The starting design is a 125-residue nanobody (VHH) directed at a C-type lysozyme inhibitor domain-containing protein from an unclassified Halobacteriovorax. It sits across several strands of the target and their neighbouring loops.

Target sequence: MKLVKLFIISLITSFAFANSTNISCQGEGYSFSVHENKAVIKTLESTYDVSVKQSGANYTGVLKAEGYLGFRFILKGKEGELKLVGPKSVTKKMKCSIIK

Starting binder: QVQLQESGGGLVQPGSSLRLSCAASGFTFSNYDMHWVRQAPGKGPEWVSIIDPSGSFTNYATSVKGRFSISRDNPSKTLYLQMNSLRPEDSAVYYCARIDLDEFPGYDLTFKEYRGQGTQVTVSS

Structure prediction before any mutation:
């Protein structure tokens, strides 16, 4: 009982702290790339370096510019969807490659 | 309940300056990002500026960068917008706003906006 709980908790916790899957995505005039805990978001107006966290297929973070407050990216194989949320809101579909 | 009241608008000539104020009550003002949003007749709302709780981080819409300056005074629960070099395209009702981002991992992000009645700024020759 204790060994199973400890292994499950340790494995889940340890893997939860692993590096983000690094990706480079482009679509509809926007781009979203990730390296470790940082993301670069290129909009039509500007390029932003922001912090990002990954939980499963989701990448989220704060973006306080251009009327946005936050972002969420969902990775679906070699495709994905970037959503920027705030008083302005956009959704952009993208194609991605994994970065080494 | 959140209450926000804007003031300081008016009719001015191009190139003029105006300073808008916003009195906040019904929440702990010093804990929240604050925003300015504007809306011209027949147009959708346009985000103008943000300031973080401490005042150390600010950002602006591209259309107003270098001309507008956001600030806050947490003891008096007051938000400000200094508008310089005003242009006719800055004419709008200006609202101060508190905008809460409802962040939940794995789900769509949403937000809730609280704003006042607004103050009219008209830039005309």
């Amino acid at each position: 009982m204790k060994l199973v709980k400890l292994f499950i908790i340790s494995l889940i916790t340890s893997f939860a702290f692993a590096n983000s899957t690094n990706i480079s995505c482009q679509g509809e005039g926007y781009s979203f790339s990730v390296h470790e805990n940082k993301a670069v978001i290129k909009t039509l107006e500007s390029t932003y370096d922001v912090s990002v966290k990954q939980s499963g297929a989701n990448y989220t973070g704060v973006l306080k510019a251009e009327g946005y407050l936050g972002f969420r990216f969902i990775l679906k194989g070699k495709e994905g969807e970037l959503k920027l949320v705030g008083p302005k809101s956009v959704t952009k579909k993208m194609k991605c490659s994994i970065i080494k | 309940q959140v209450q926000l009241q804007e003031s300081g608008g008016g009719l001015v000539q191009p190139g003029s300056s105006l300073r808008l104020s916003c009195a906040a009550s019904g929440f702990t003002f010093s804990n929240y990002d604050m925003h300015w949003v504007r809306q011209a007749p027949g147009k959708g709302p346009e985000w103008v500026s943000i300031i973080d709780p401490s005042g150390s981080f600010t950002n602006y819409a591209t259309s107003v960068k270098g001309r507008f300056s956001i600030s806050r005074d947490n003891p008096s629960k007051t938000l400000y917008l200094q508008m310089n070099s005003l242009r006719p395209e800055d004419s709008a009702v200006y609202y101060c706003a508190r905008i809460d981002l409802d962040e939940f991992p794995g789900y769509d992000l949403t937000f809730k906006e609280y704003r006042g009645q607004g103050t009219q700024v008209t830039v005309s020759s």

Numbering runs sequentially along each chain, not by an antibody scheme. Every structure and effect on binding described here is a computed estimate, and none has been measured.

The binder's CDR3 supplies much of the interface. I99 and L101 rest against target L69, L109 lies over target G70, F71, R72 and V85, and F111 meets target G86 and P87. G106 and Y107 make backbone hydrogen bonds to target R72, while D108 forms salt bridges with target R72 and K83. From the other CDRs, D33, I50, F57 and N59 gather around target K64, and H35 touches target L69. In the framework, W47 leans on target E66, G67 and P87, and T62 hydrogen-bonds to target E45.

Each variant is built on, and compared with, the best design so far, called the baseline. Replacements are always in the binder.

Y107 makes a backbone hydrogen bond to target R72. Is Y107->F a gain, a loss or a wash?

Prediction: A large loss. The variant has no reliable placement on the target, so its contacts cannot be read. Phenylalanine lacks only the hydroxyl of tyrosine, and a backbone bond does not explain such sensitivity. The starting design remains the baseline.

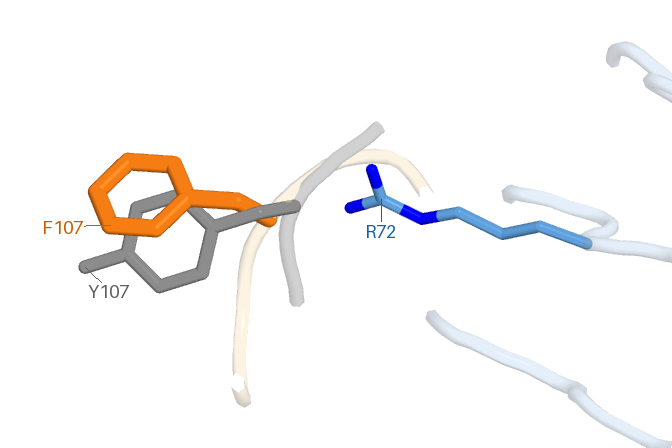
Y107->F beside target R72, with the old side chain in gray, the new one in orange and the target in blue. Only one of the repeated predictions is pictured each time, with dashes for its possible hydrogen bonds; some don't hold up in repeat predictions, and the text doesn't count them.

N59, in CDR2, hydrogen-bonds to the backbone of target K64. Does N59->W give a better, worse or equivalent binder?

Prediction: A far worse binder, with no dependable docking position. The bulky indole probably cannot fit where a small amide reaches the target backbone. N59 stays.

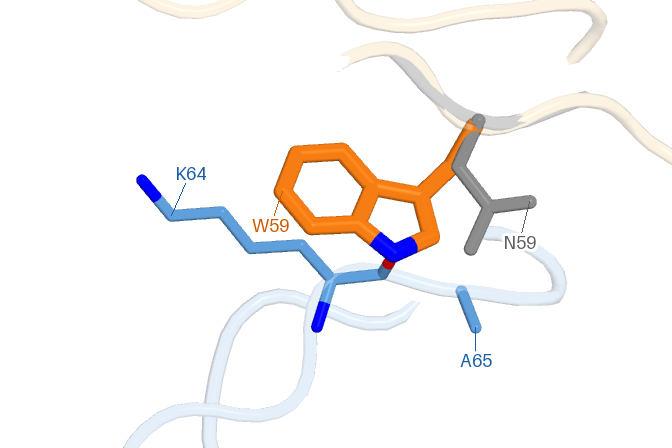
N59->W laid onto the baseline's pose, near target K64 and A65.

T110, in CDR3, only grazes target V85. What does T110->G mean for target engagement?

Prediction: Probably no change. Glycine grazes the same residue, which suggests that the threonine side chain contributes little. The replacement is not kept.

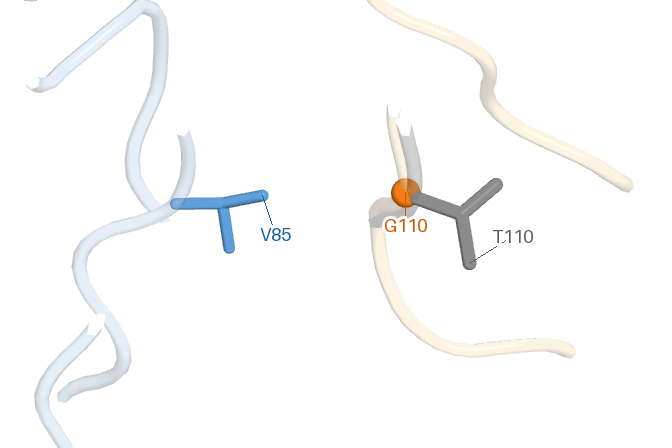
T110->G next to target V85.

D33 forms a salt bridge with target K64, and I50 rests against that lysine. G106 bonds through backbone to target R72, and L109 covers target G70 to R72 and V85. Is combining D33->T, I50->V, G106->S and L109->I worth it?

Prediction: Probably not; binding is expected to fall sharply, and the complex becomes uncertain. Losing the charge pair is a plausible cause, but the four replacements cannot be judged separately. None is kept.

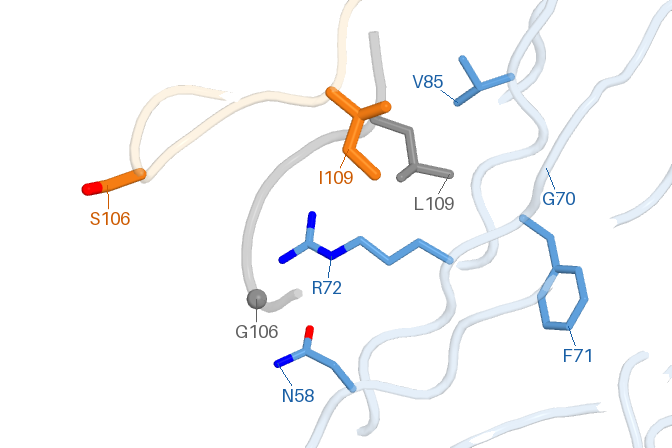
L109->I and G106->S laid onto the baseline's pose, with target N58, G70, F71, R72 and V85.

Back at Y107, with its backbone bond to target R72, is binding lower or higher after Y107->T?

Prediction: Neither; essentially the same. Threonine preserves the backbone bond, so that contact does not appear to need an aromatic ring. The baseline keeps tyrosine.

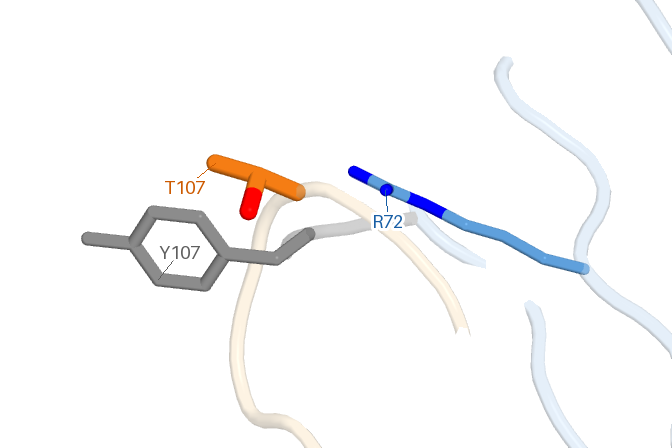
Y107->T beside target R72.

H35, in CDR1, sits against target L69. Is H35->V a gain, a loss or a wash?

Prediction: A large loss, leaving no trustworthy arrangement of the two proteins. The shorter, branched valine may fail to reach the leucine, or may support the binder's own loops less well. H35 stays.

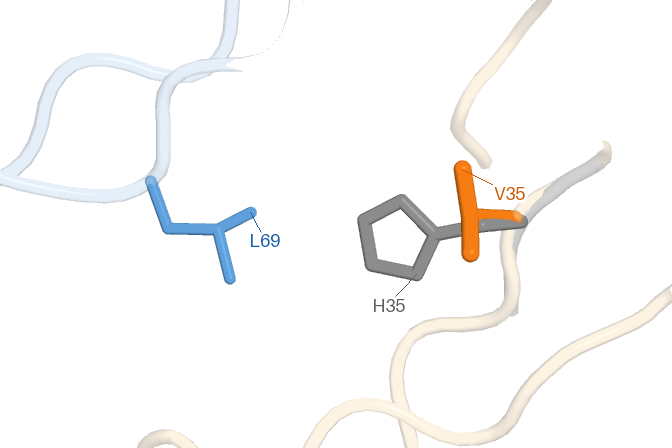
H35->V laid onto the baseline's pose, facing target L69.

D33 pairs with target K64, G106 and Y107 bond to target R72, and L109 lies on the patch around target F71 and V85. Do D33->P, G106->N, Y107->H and L109->F together give a better, worse or equivalent binder?

Prediction: A far worse binder, which cannot be positioned with confidence. Proline removes a charge and constrains the backbone, while phenylalanine may crowd the patch, but the blame cannot be assigned. The baseline stands.

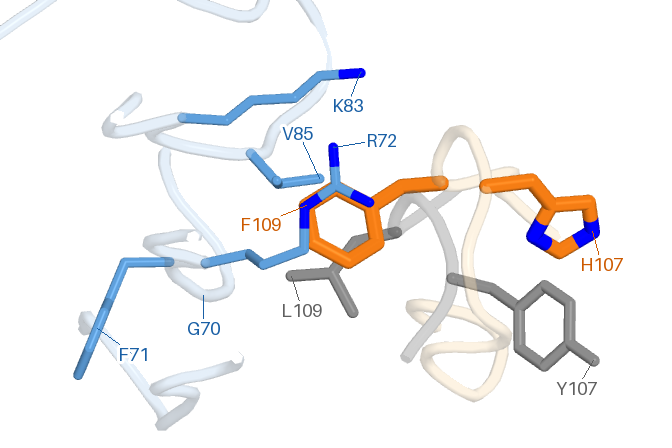
L109->F and Y107->H among target G70, F71, R72, K83 and V85.

H35 and L101 touch target L69, I50 touches target K64, and L109 spans target G70 to R72 and V85. What follows for engagement from H35->Y, I50->Q, L101->D and L109->V?

Prediction: Probably much weaker engagement, and no clear binding mode emerges. A carboxylate beside the target's leucine would be costly to bury, though any of the four replacements could contribute. All are dropped.

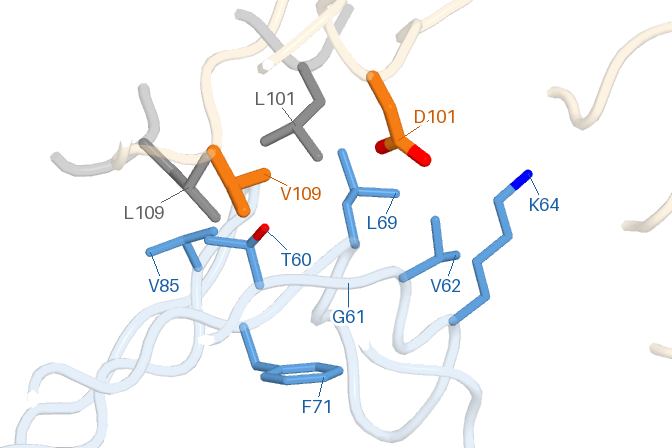
L109->V and L101->D, with target residues including V62, K64, L69, F71 and V85.

I99, in CDR3, rests against target L69 and P87. Is I99->L worth making?

Prediction: Probably, yes; a gain in binding is expected. Leucine keeps both partners, and binder L101 now also reaches target G70, although T62 loses its hydrogen bond to target E45. Moving the branch point outward may let an equally large hydrophobic side chain fit more comfortably. This variant becomes the baseline.

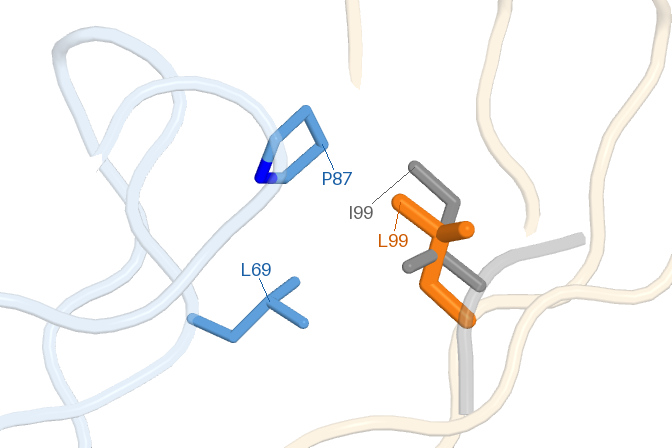
I99->L against target L69 and P87.

In this baseline, D108 only brushes target R72. Is binding lower or higher after D108->Q?

Prediction: Neither. Glutamine brushes the same arginine, suggesting that the negative charge is dispensable here. Binder T62 regains its bond to target E45, and Y107 touches and hydrogen-bonds to target S55, yet these additions bring no overall advantage. D108 stays.

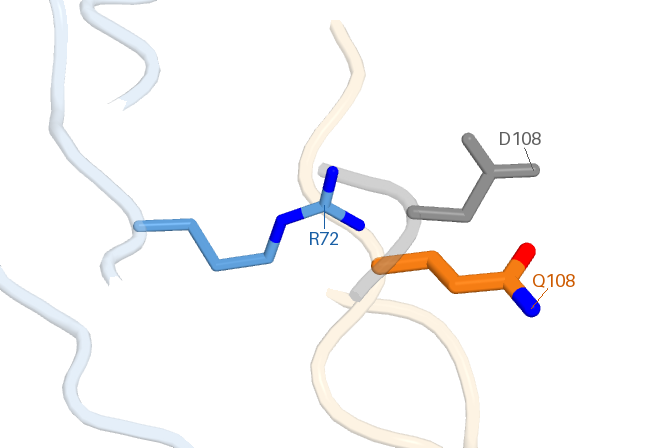
D108->Q near target R72.

Y107 still holds target R72 through a backbone hydrogen bond. Is Y107->D a gain, a loss or a wash?

Prediction: A gain. The backbone bond persists, and binder T62 recovers its bond to target E45. A negative charge near the arginine could help, but no salt bridge appears, so the contacts leave the reason open. D107 joins L99 in the baseline.

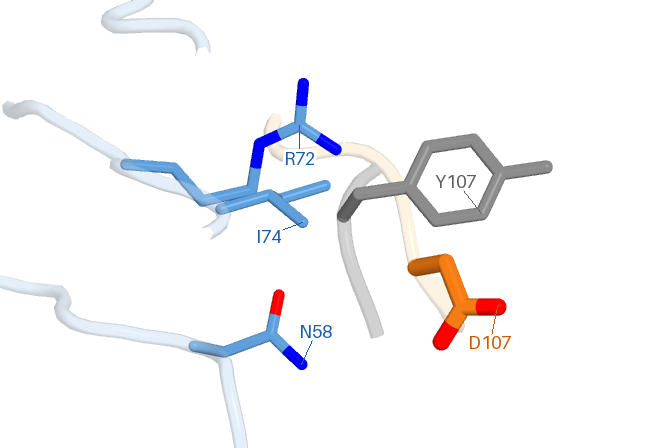
Y107->D with target N58, R72 and I74.

F57 leans on target K64, D102 has no steady partner, D107 bonds to target R72, and F111 now touches target L69, V85, G86 and P87. Do F57->Y, D102->I, D107->Y and F111->Y give a better, worse or equivalent binder?

Prediction: A better binder. Y57 keeps the contact with target K64 and adds a hydrogen bond to its backbone. The restored Y107 retains its backbone bond, lies against target S55, N58 and T60, and hydrogen-bonds to that serine. Y111 keeps its predecessor's partners except target V85, and I102 finds no steady contact. Binder D33, W47 and N59 also gain packing against target K64, P87 and A65, respectively.

Tyrosines that both pack and hydrogen-bond may explain the improvement, but no single replacement can take the credit. All four enter the baseline.

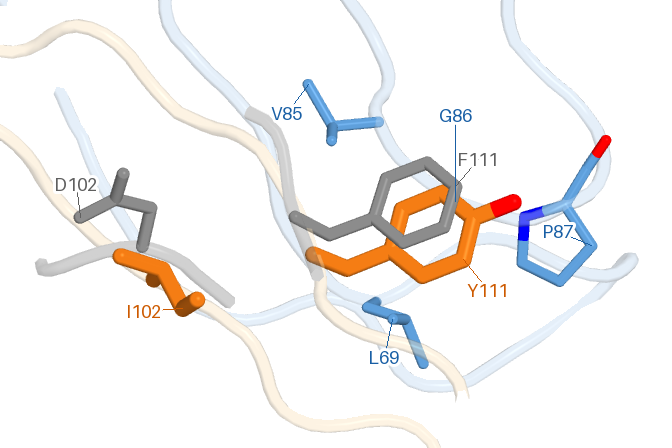
F111->Y and D102->I, with target L69, V85, G86 and P87.

D108 now makes only glancing contact with target K83. What does D108->E do to engagement?

Prediction: Probably nothing. The longer glutamate forms a salt bridge with target R72, but the attraction may be offset by the cost of shedding water and fixing flexible side chains. The baseline keeps aspartate.

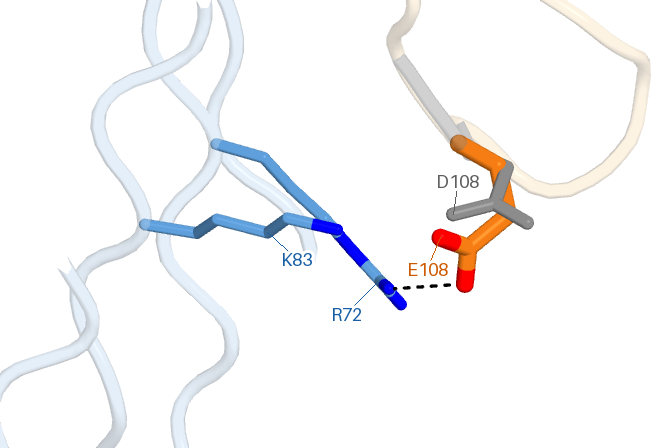
D108->E with target R72 and K83.

G106 now only skims target R72. Is G106->A worth making?

Prediction: Not for binding; no change is expected. Alanine skims the same residue, so its methyl group seems to be tolerated without adding anything useful. G106 stays.

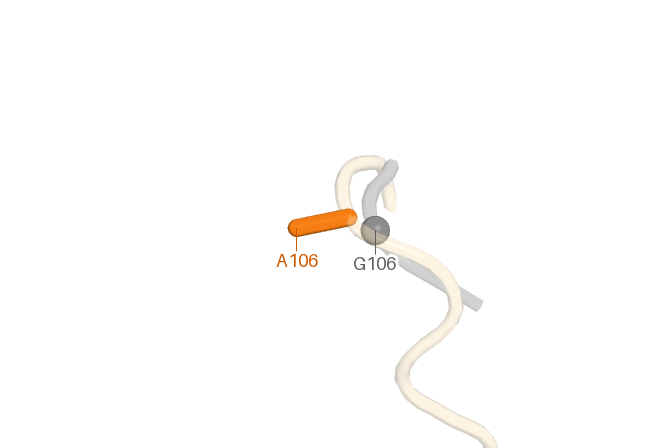
G106->A, with no target residue close enough to be drawn.

Y107 lies against target S55, N58 and T60, with a hydrogen bond to the serine and a backbone bond to target R72. Is binding lower or higher after Y107->L?

Prediction: Essentially the same. Leucine keeps only the backbone bond, which implies that the tyrosine's other contacts matter less than their appearance suggests. The baseline is unchanged.

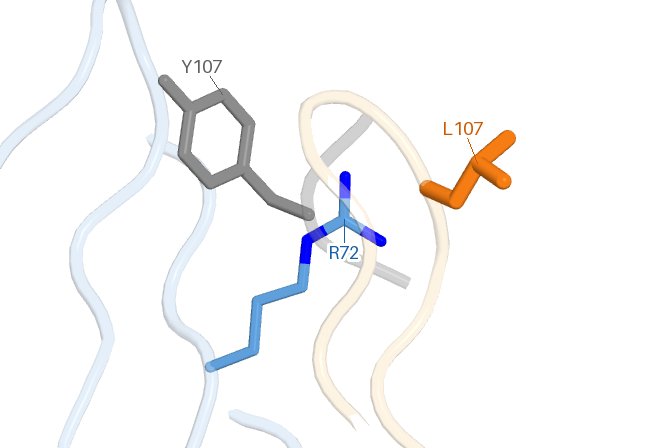
Y107->L beside target R72, with the baseline laid onto the variant's pose.

D33 packs and pairs with target K64, G106 and T110 lightly touch target R72 and V85 respectively, and Y111 meets target L69, G86 and P87. Are D33->A, G106->K, T110->V and Y111->P together a gain, a loss or a wash?

Prediction: A large loss, with no credible fit to the target. The set removes a salt-bridging group and an aromatic surface, and puts a positive charge near an arginine. Any of these could hurt, and none of the replacements is kept.

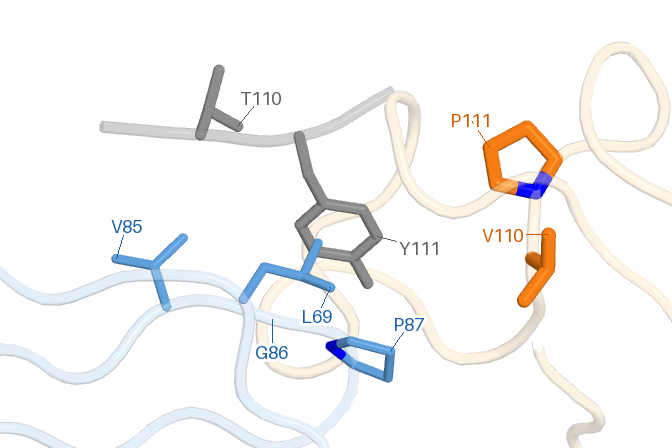
Y111->P and T110->V laid onto the baseline's pose, with target L69, V85, G86 and P87.

N59 now touches target A65 and hydrogen-bonds to the backbone of target E66. Does N59->E give a better, worse or equivalent binder?

Prediction: A worse binder. Glutamate keeps both contacts, and binder E103 gains packing and a hydrogen bond with target T60. However, Y57 no longer rests against target K64, and T62 loses its bond to target E45. A longer, negative side chain beside an acidic target residue may unsettle its neighbours. N59 stays.

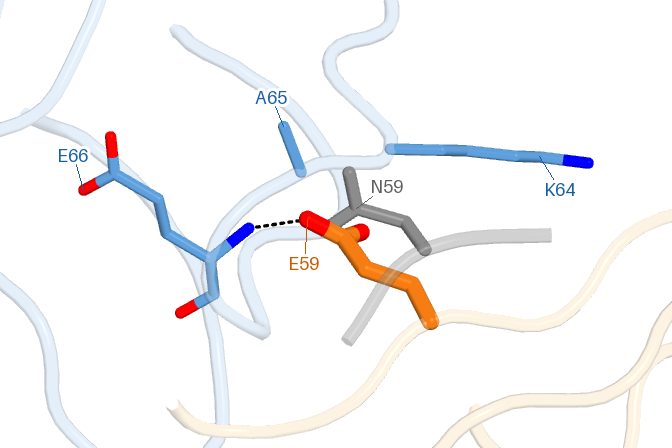
N59->E beside target K64, A65 and E66.

The best design overall carries F57->Y, I99->L, D102->I and F111->Y, with position 107 back at its original tyrosine. It is predicted to bind far better than the start, and its interface is modelled with confidence.

Final binder: QVQLQESGGGLVQPGSSLRLSCAASGFTFSNYDMHWVRQAPGKGPEWVSIIDPSGSYTNYATSVKGRFSISRDNPSKTLYLQMNSLRPEDSAVYYCARLDLIEFPGYDLTYKEYRGQGTQVTVSS

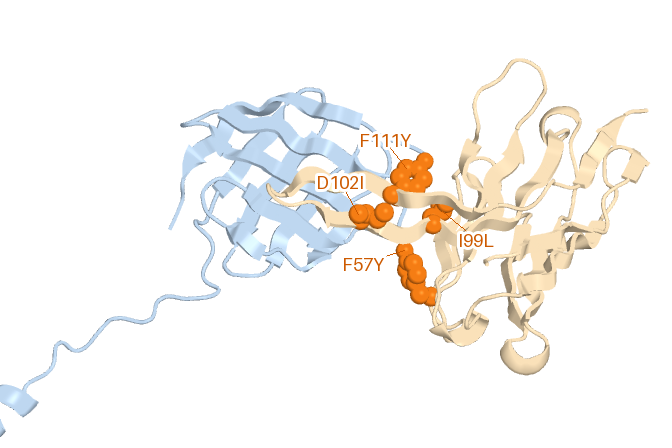
The whole final complex, with the target in pale blue, the binder in pale orange and the side chains that differ from the start as orange spheres.

The predictions favor a binder that covers the hydrophobic surface around target L69, F71, V85 and P87. Leucines at binder positions 99, 101 and 109 and an aromatic ring at 111 do this, helped by framework W47. Among these, only the preference for leucine over isoleucine at 99 is shown in isolation.

Around target K64 and its loop, they favor an acidic D33, a hydrophobic I50, an aromatic residue at 57, here tyrosine, and a small, neutral N59. The support for positions 33, 50 and 57 comes from contacts and grouped replacements. The final model also pairs binder E103 with target K53 and T62 with target E45.

Near target R72, the backbone bond at binder position 107 is more consistent than any side-chain type: tyrosine, threonine, aspartate and leucine each serve in the baselines where they appear, while phenylalanine fares badly for unclear reasons. Single replacements at 106, 108 and 110 make little predicted difference, even when one adds a salt bridge. The predictions argue against valine at 35, tryptophan or glutamate at 59, and combinations that strip the charge from D33 or disrupt several hydrophobic contacts at once.